The target is a NUDIX domain protein from Kurthia.

Target sequence: MEEFFDIYNRDRIKQHRQVRRGDPLPPEDLHMVIHVCIFNERGELLIQQRHKTKNSWANLYDVSCGGAALVGETSQQAAERELYEELGIMYDFSEMRPQLTMNFTRGFDDYYIIESFVDVHTLQLQEDEVQEAHFATKEEVLQLLRTEQFVPYFESFIHLLFEAKTAYGSVKNQ

Starting binder sequence: SKREERERLRQKLVRAMEAGPPELAAFVRELVAMSRRGNTYAAFLLAQLERQHGMTADELLARARR

This is the structural model for those sequences.
């Protein structure tokens, strides 16, 4: 069964057209990708190791989960689905906005940063997407990044994620 | 495969929502039956659909009969 993405323009407006995963995109056609970053009470990030068969960044560690939004999904619905499919975690994103949205060449990266209890021993890992998952300190994530074992985010972005785990926006709450 | 089954269900959901309340209700009945048989993905989709509409499965089915 084939996967399809909704196409957006640069103003993030749906164009009522879809593209099949793997088909070429005209330069002006954009899609949405979501990312979920789960922190525990100790401020550690749940990281996953991408499956060895992935087309991009195979075997590298990444944030807790992520993937492209599918046809008919909001950003929130895609976050809910990816988290459930990849890790078996139910979480309600329906009243949230992503804490960060980053532009990239092929679309929009929406980042959801949450603090939640997760028992890693009860995770239901999607066997062809996720090899393993565990909580990591910021220093562990930076070490993986520096040794090319993590998706090659800028180090400043990793610092931002750990700073923003309980904040909304770019200014500290009073 | 599990991936193929999940994508098939998602495509049915999209088509049912585009077609309107009677088709959506028929698909909700299918999801309820699958969930009762232990299909956890069907249960996930049903919960997501209920949140999206602000209605329980029973309310969605009742709406279609009006």
């Amino acid at each position: 069964m084939e996967e399809f993405f909704d196409i957006y323009n640069r103003d993030r407006i749906k164009q009522h057209r879809q593209v099949r995963r793997g088909d070429p995109l005209p330069p002006e056609d954009l899609h949405m990708v979501i990312h979920v970053c789960i922190f525990n009470e100790r401020g550690e990030l749940l990281i996953q190791q991408r499956h060895k068969t992935k087309n991009s960044w195979a075997n590298l560690y990444d944030v807790s989960c992520g993937g492209a939004a599918l046809v008919g999904e909001t950003s929130q619905q895609a976050a809910e689905r990816e988290l459930y499919e990849e890790l078996g975690i139910m979480y309600d994103f329906s009243e949230m906005r992503p804490q960060l949205t980053m532009n990239f060449t092929r679309g929009f990266d929406d980042y959801y940063i949450i603090e939640s209890f997760v028992d890693v021993h009860t995770l239901q890992l999607q066997e062809d997407e996720v090899q393993e998952a565990h909580f990591a300190t910021k220093e562990e994530v930076l070490q993986l990044l520096r040794t090319e074992q993590f998706v090659p985010y800028f180090e400043s972005f990793i610092h931002l994620l750990f700073e923003a785990k309980t904040a909304y926006g770019s200014v500290k709450n009073q | 495969s599990k991936r193929e089954e999940r994508e098939r269900l998602r495509q049915k959901l999209v088509r049912a929502m585009e077609a309107g309340p009677p088709e959506l209700a028929a698909f909700v009945r299918e999801l309820v039956a699958m969930s009762r048989r232990g299909n956890t993905y069907a249960a996930f989709l049903l919960a997501q659909l209920e949140r999206q509409h602000g209605m329980t499965a029973d309310e969605l089915l009742a709406r279609a009969r009006r």

All structures and binding effects here are model predictions, and experiments might show something different.

## Step 1: R3Y

R3, in the binder's first helix, formed salt bridges with the target loop residues D128 and E129. The predicted effect of R3Y was unfavorable for binding, and the starting design was kept.

The tyrosine variant could not be placed reliably on the target. A neutral ring cannot pair with carboxylates as arginine does, so the lost charge was the likely cost.

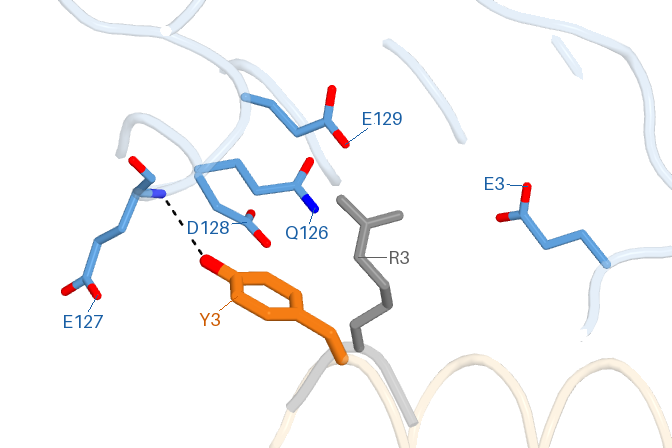
R3Y near target Q126, D128 and E129, with the old side chain in gray, the new one in orange and the target's residues in blue. Each close-up shows one of several predicted models, with close polar atoms joined by dashes; the description keeps to bonds found in a majority of the models.

## Step 2: L61I

L61, in the binder's fourth helix, had no lasting contact with the target. With L61I, binding was expected to stay about level with the best design so far, and the edit was not kept.

Isoleucine made no steady contact either. Exchanging similar hydrophobic side chains away from the interface probably changed little.

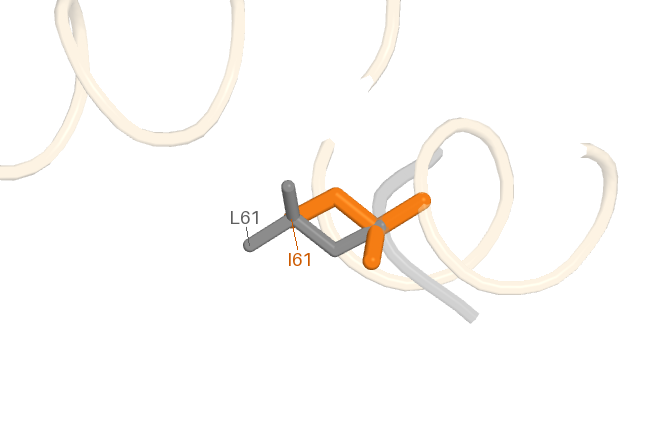
L61I, with no target residue close enough to be shown.

## Step 3: R51I

From the binder's third helix, R51 made salt bridges with target E80 and D92. Following R51I, the target was predicted to be bound less well, so arginine stayed.

No dependable binding arrangement emerged. Isoleucine is short and uncharged, and presumably left these acids without a partner.

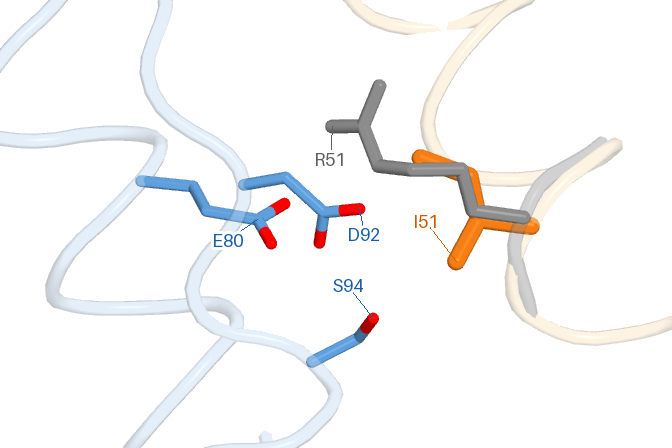
R51I laid onto the earlier design's pose, beside target E80, D92 and S94.

## Step 4: R6A, F44I and A47R

In the first helix, binder R6 lay against target E85. In the third, F44 nestled among target E80, R81, Y84 and M90, while A47 just grazed M90. Together, R6A, F44I and A47R were computed to be unfavorable for binding, and none was kept.

The variant's position on the target was uncertain. Shortening R6, removing the ring at 44 and putting a charge near M90 could each have hurt, and this step could not separate them.

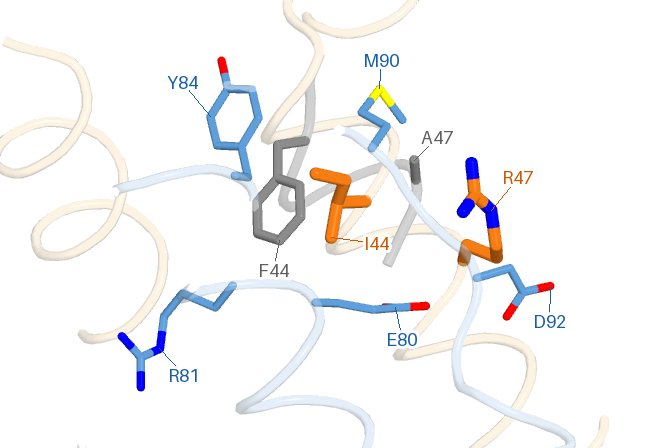
F44I and A47R near target E80, R81, Y84, M90 and D92.

## Step 5: F44W

Binder F44 rested against the target helix bearing E80, R81 and Y84, and against M90 in the following loop. Once it became tryptophan, binding was expected to decrease relative to the best design so far, and the edit was dropped.

There was no trustworthy pose to inspect. Tryptophan is also aromatic, so the trouble may have been fitting its larger ring system into a space that suited phenylalanine.

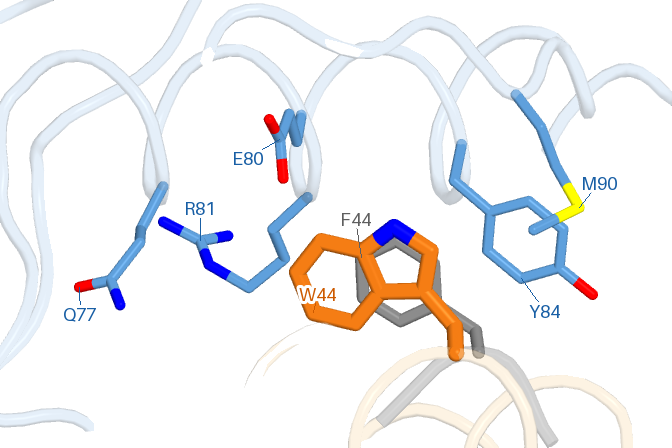
F44W among target Q77, E80, R81, Y84 and M90.

## Step 6: E7A

E7, in the binder's first helix, touched target M1 and E3, bringing its negative charge close to that of E3. After E7A, the target was predicted to be bound better, and this became the best design so far.

Alanine kept the contact with M1 and no longer reached E3. The gain probably came from relieving repulsion between the glutamates, with a residue that also sits comfortably in a helix.

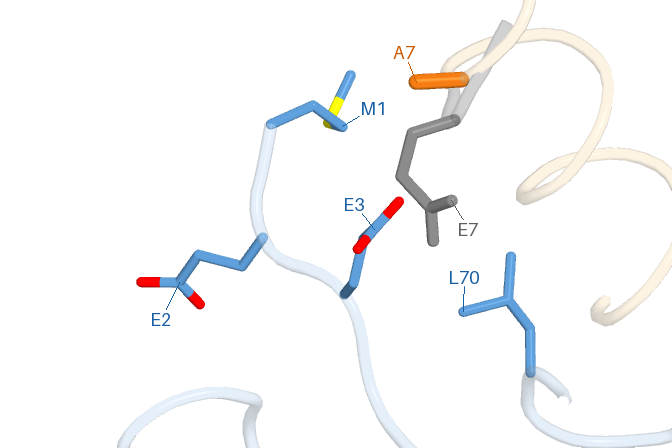
E7A beside target M1, E2, E3 and L70.

## Step 7: R10K, Q11I and Y41E

At this point binder R10 paired with target E73 and leaned on R81 despite their like charges, while Q11 only brushed target M1 and E2. Binder Y41, in the third helix, lay against target Y84 and E85 and hydrogen-bonded to E85. The predicted effect of R10K, Q11I and Y41E was strongly unfavorable, and all were discarded.

The variant found no convincing placement. Y41E is a chemical suspect, since it replaced a hydrogen-bond donor with an acid next to E85, but the other edits may have contributed.

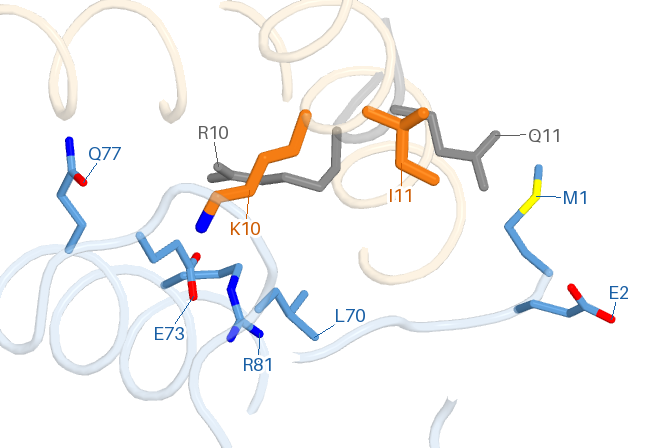
R10K and Q11I laid onto the earlier design's pose, near target M1, E2, L70, E73, Q77 and R81.

## Step 8: R51P

Binder R51 still bridged target E80 and D92, with its side chain lying along D92. With R51P, binding was expected to fall far below the best design so far, so the edit was rejected.

Again the binder could not be positioned with confidence. Proline removes the charge, as isoleucine did, and also lacks the backbone NH needed for helical hydrogen bonding. Distortion of the third helix may therefore have added to the loss.

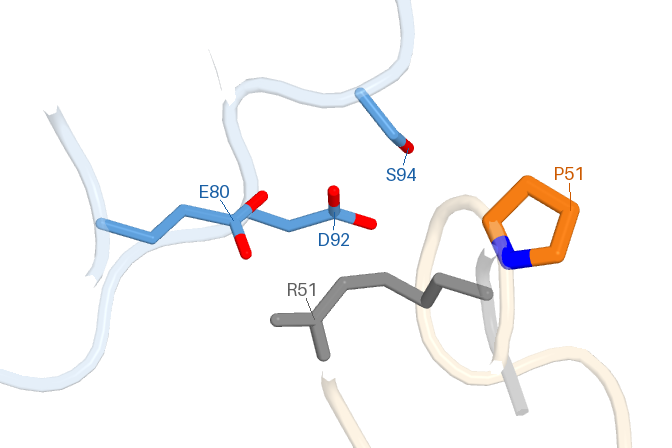
R51P laid onto the earlier design's pose, next to target E80, D92 and S94.

## Step 9: V14Y

V14, farther along the binder's first helix, made only glancing contact with target V71. Following V14Y, the target was predicted to be bound better, and the edit joined E7A in the best design so far.

The tyrosine settled against target V71 and G72. Glycine leaves the loop backbone exposed, and a flat ring could plausibly cover surface that valine was too short to reach.

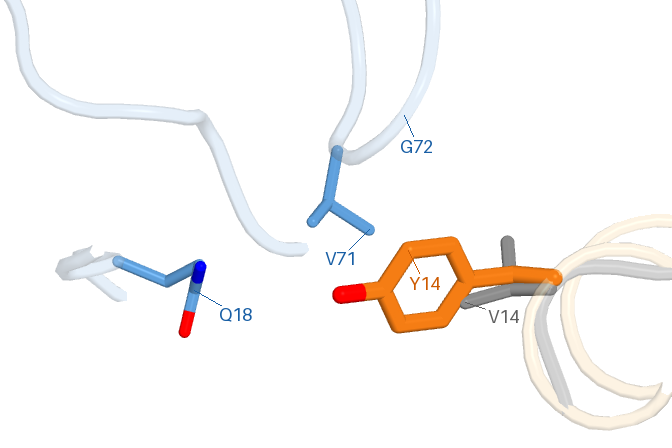
V14Y near target Q18, V71 and G72.

## Step 10: R10H, Y41R and R51H

Binder R10 now formed salt bridges with target E3 and E85 and touched L70 and R81. Binder Y41 still met target Y84 and E85, and R51 still paired with E80 and D92. In combination, R10H, Y41R and R51H were computed to be strongly unfavorable for binding and were not carried forward.

No reliable pose was obtained. Histidine is shorter than arginine and mostly uncharged at neutral pH, so salt bridges were probably lost on both helices. The ring at 41 went too, leaving no way to assign the damage to one edit.

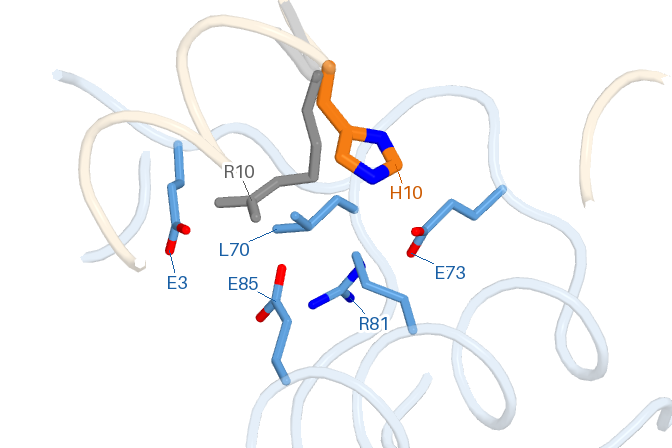
R10H laid onto the earlier design's pose, among target E3, L70, E73, R81 and E85.

## Step 11: F44L

The ring of binder F44 was still in contact with target E80, R81, Y84 and M90. Once it was changed to leucine, binding was expected to decrease sharply, and phenylalanine was retained.

Leucine reached Y84 and M90 but lost E80 and R81. Elsewhere, binder R10 traded its salt bridges to target E3 and E85 for one to E73, and binder Q11 came against target M1. Since tryptophan had also fared worse, the site seemed to need phenylalanine's particular size and flat shape.

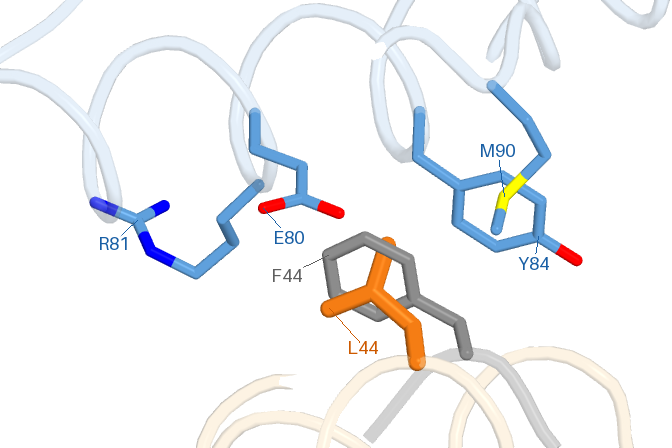
F44L among target E80, R81, Y84 and M90.

## Step 12: A47W

Binder A47, one helical turn from F44, came only just within reach of target M90. After A47W, the target was predicted to be bound better, and tryptophan entered the best design so far.

The indole spread across target E80, M90, Y91 and D92. Binder F44 gave up its contact with M90, and binder Q48 its packing against target Q77, though Q48 kept its hydrogen bonds. Alanine had apparently left room here, and filling it seemed to outweigh those losses.

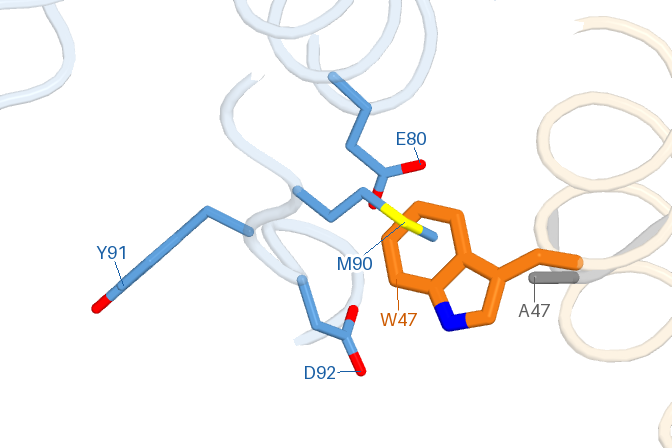
A47W against target E80, M90, Y91 and D92.

## Step 13: R10I

Binder R10 paired with target E3 and E85 while lying against L70 and the like-charged R81. The predicted effect of R10I was unfavorable for binding, so arginine remained.

Isoleucine preserved the contacts with L70 and R81 but could not make the salt bridges. Those charge pairs were probably worth more than any relief from removing a positive charge near R81.

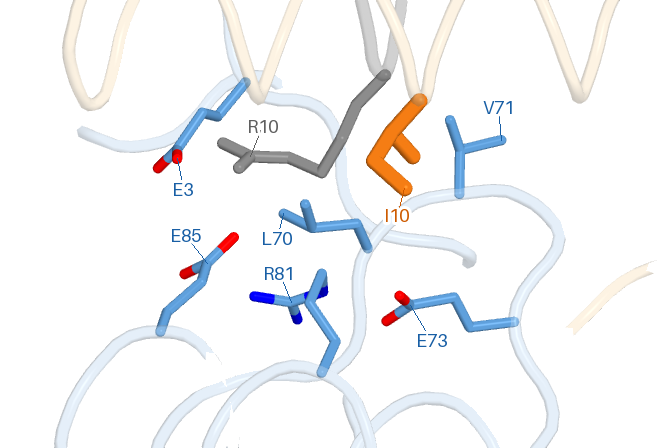
R10I near target E3, L70, V71, E73, R81 and E85.

## Step 14: E4D

E4, near the start of the binder's first helix, scarcely reached target M1. With E4D, binding was expected to stay about level with the best design so far, and the edit was not adopted.

Aspartate made the same marginal contact. The charge was unchanged, and side-chain length seemed to matter little at this edge of the interface.

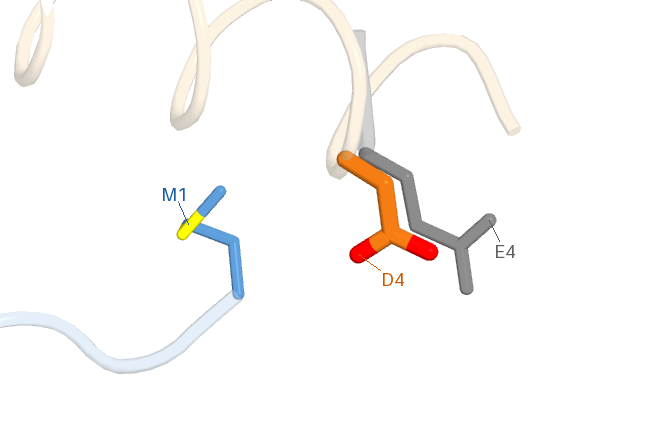
E4D beside target M1.

## Step 15: R3K

Binder R3 made salt bridges with target D128 and E129 and rested against E129. Following R3K, the target was predicted to be bound about as well as before, and arginine was left in place.

Lysine kept only the salt bridge to E129. Set beside the tyrosine result, this suggested that a positive charge near the acidic loop mattered more than the exact pairing.

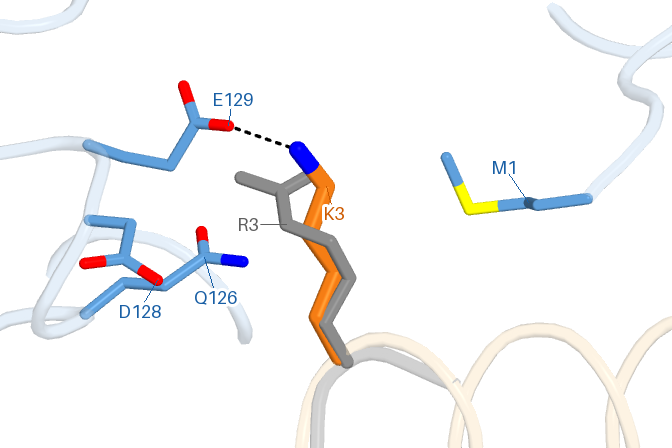
R3K near target M1, Q126, D128 and E129.

## Step 16: Q48L

Q48, in the binder's third helix, hydrogen-bonded to target E80 and to the backbone of Q77. Q48L was computed to be strongly unfavorable for binding and was set aside.

Leucine touched E80 but could form neither hydrogen bond. Nearby, binder T40 lost its hydrogen bond to target Y84, binder Q52 lost its bond to target Q77, and binder W47 came away from E80, although F44 regained target M90. The glutamine's amide may thus have helped hold the whole helix in position.

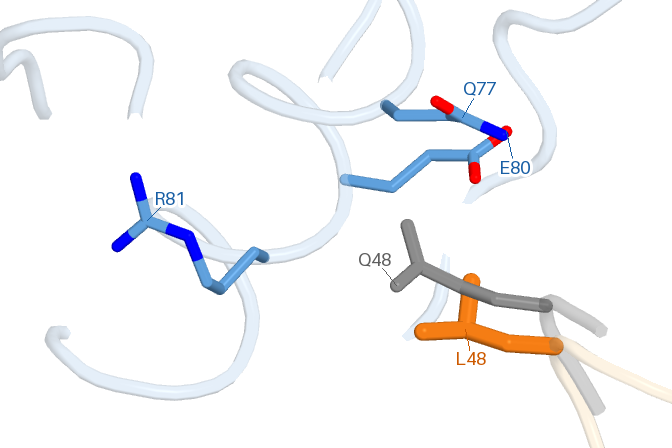
Q48L beside target Q77, E80 and R81.

## Step 17: R29A, T40Q and L61I

Binder R29, in the second helix, and L61, in the fourth, had no persistent target contacts, whereas T40, in the third, hydrogen-bonded to target Y84. Once R29A, T40Q and L61I were made together, binding was expected to increase relative to the best design so far, and all three were kept.

A29 and I61 stayed clear of the target, and Q40 only skimmed Y84 and Q124 without the old hydrogen bond. These contacts did not explain the gain. L61I alone had made little difference in an earlier design, but neither of the other edits was tested separately.

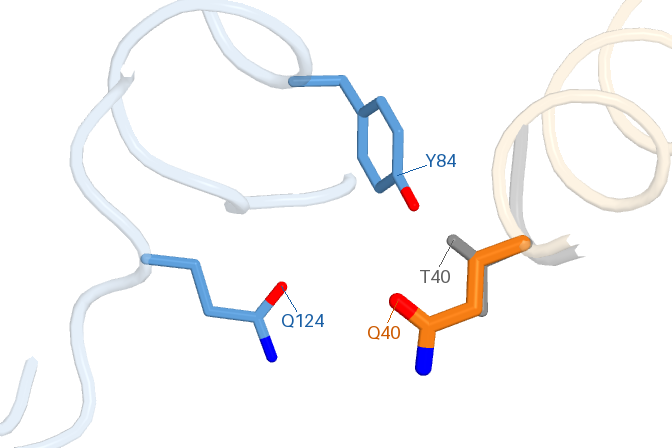
T40Q near target Y84 and Q124.

## What the predictions favor

The best design overall carried E7A, V14Y, R29A, T40Q, A47W and L61I. It was predicted to bind far better than the starting design, with a confidently modelled interface.

Final binder sequence: SKREERARLRQKLYRAMEAGPPELAAFVAELVAMSRRGNQYAAFLLWQLERQHGMTADELIARARR

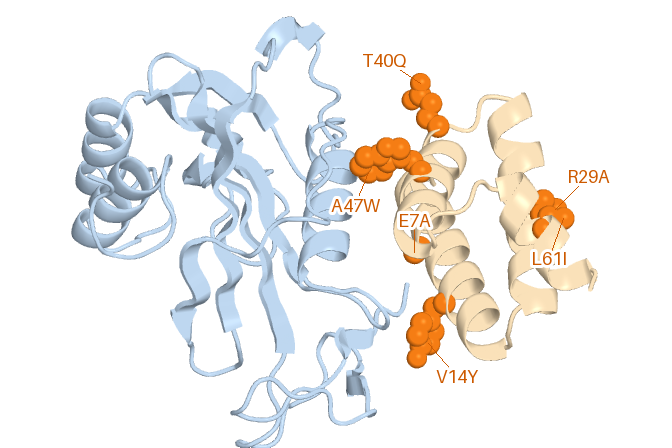
The final complex, with the target in pale blue, the binder in pale orange and the side chains that differ from the start as orange spheres.

The predictions favor a binder whose first and third helices meet this acid-rich surface with positive charges and well-fitted aromatic rings. On the first helix, that means arginine or lysine at 3 for the target's D128 and E129 loop, and arginine at 10 for target E3 and E85. They also favor a small neutral residue at 7, next to target M1, and tyrosine at 14 over target V71 and G72.

On the third helix, they favor phenylalanine at 44 against target E80, R81 and Y84, and tryptophan at 47 over the target's M90 to D92 loop. Glutamine at 48 supplies hydrogen bonds to target Q77 and E80, and arginine at 51 pairs with target E80 and D92. Binder R6 and Y41 near target E85, and binder Q52 at target Q77, also belong to the modelled interface, though none was edited on its own.

The predictions argue against an acid at 7 facing target E3, uncharged replacements at 3, 10 or 51, and a hydrophobic substitute for the amide at 48. They also disfavor proline in the third helix and a larger or smaller side chain at 44. Added bulk was favored at 14 and 47, where small residues had hardly reached the target.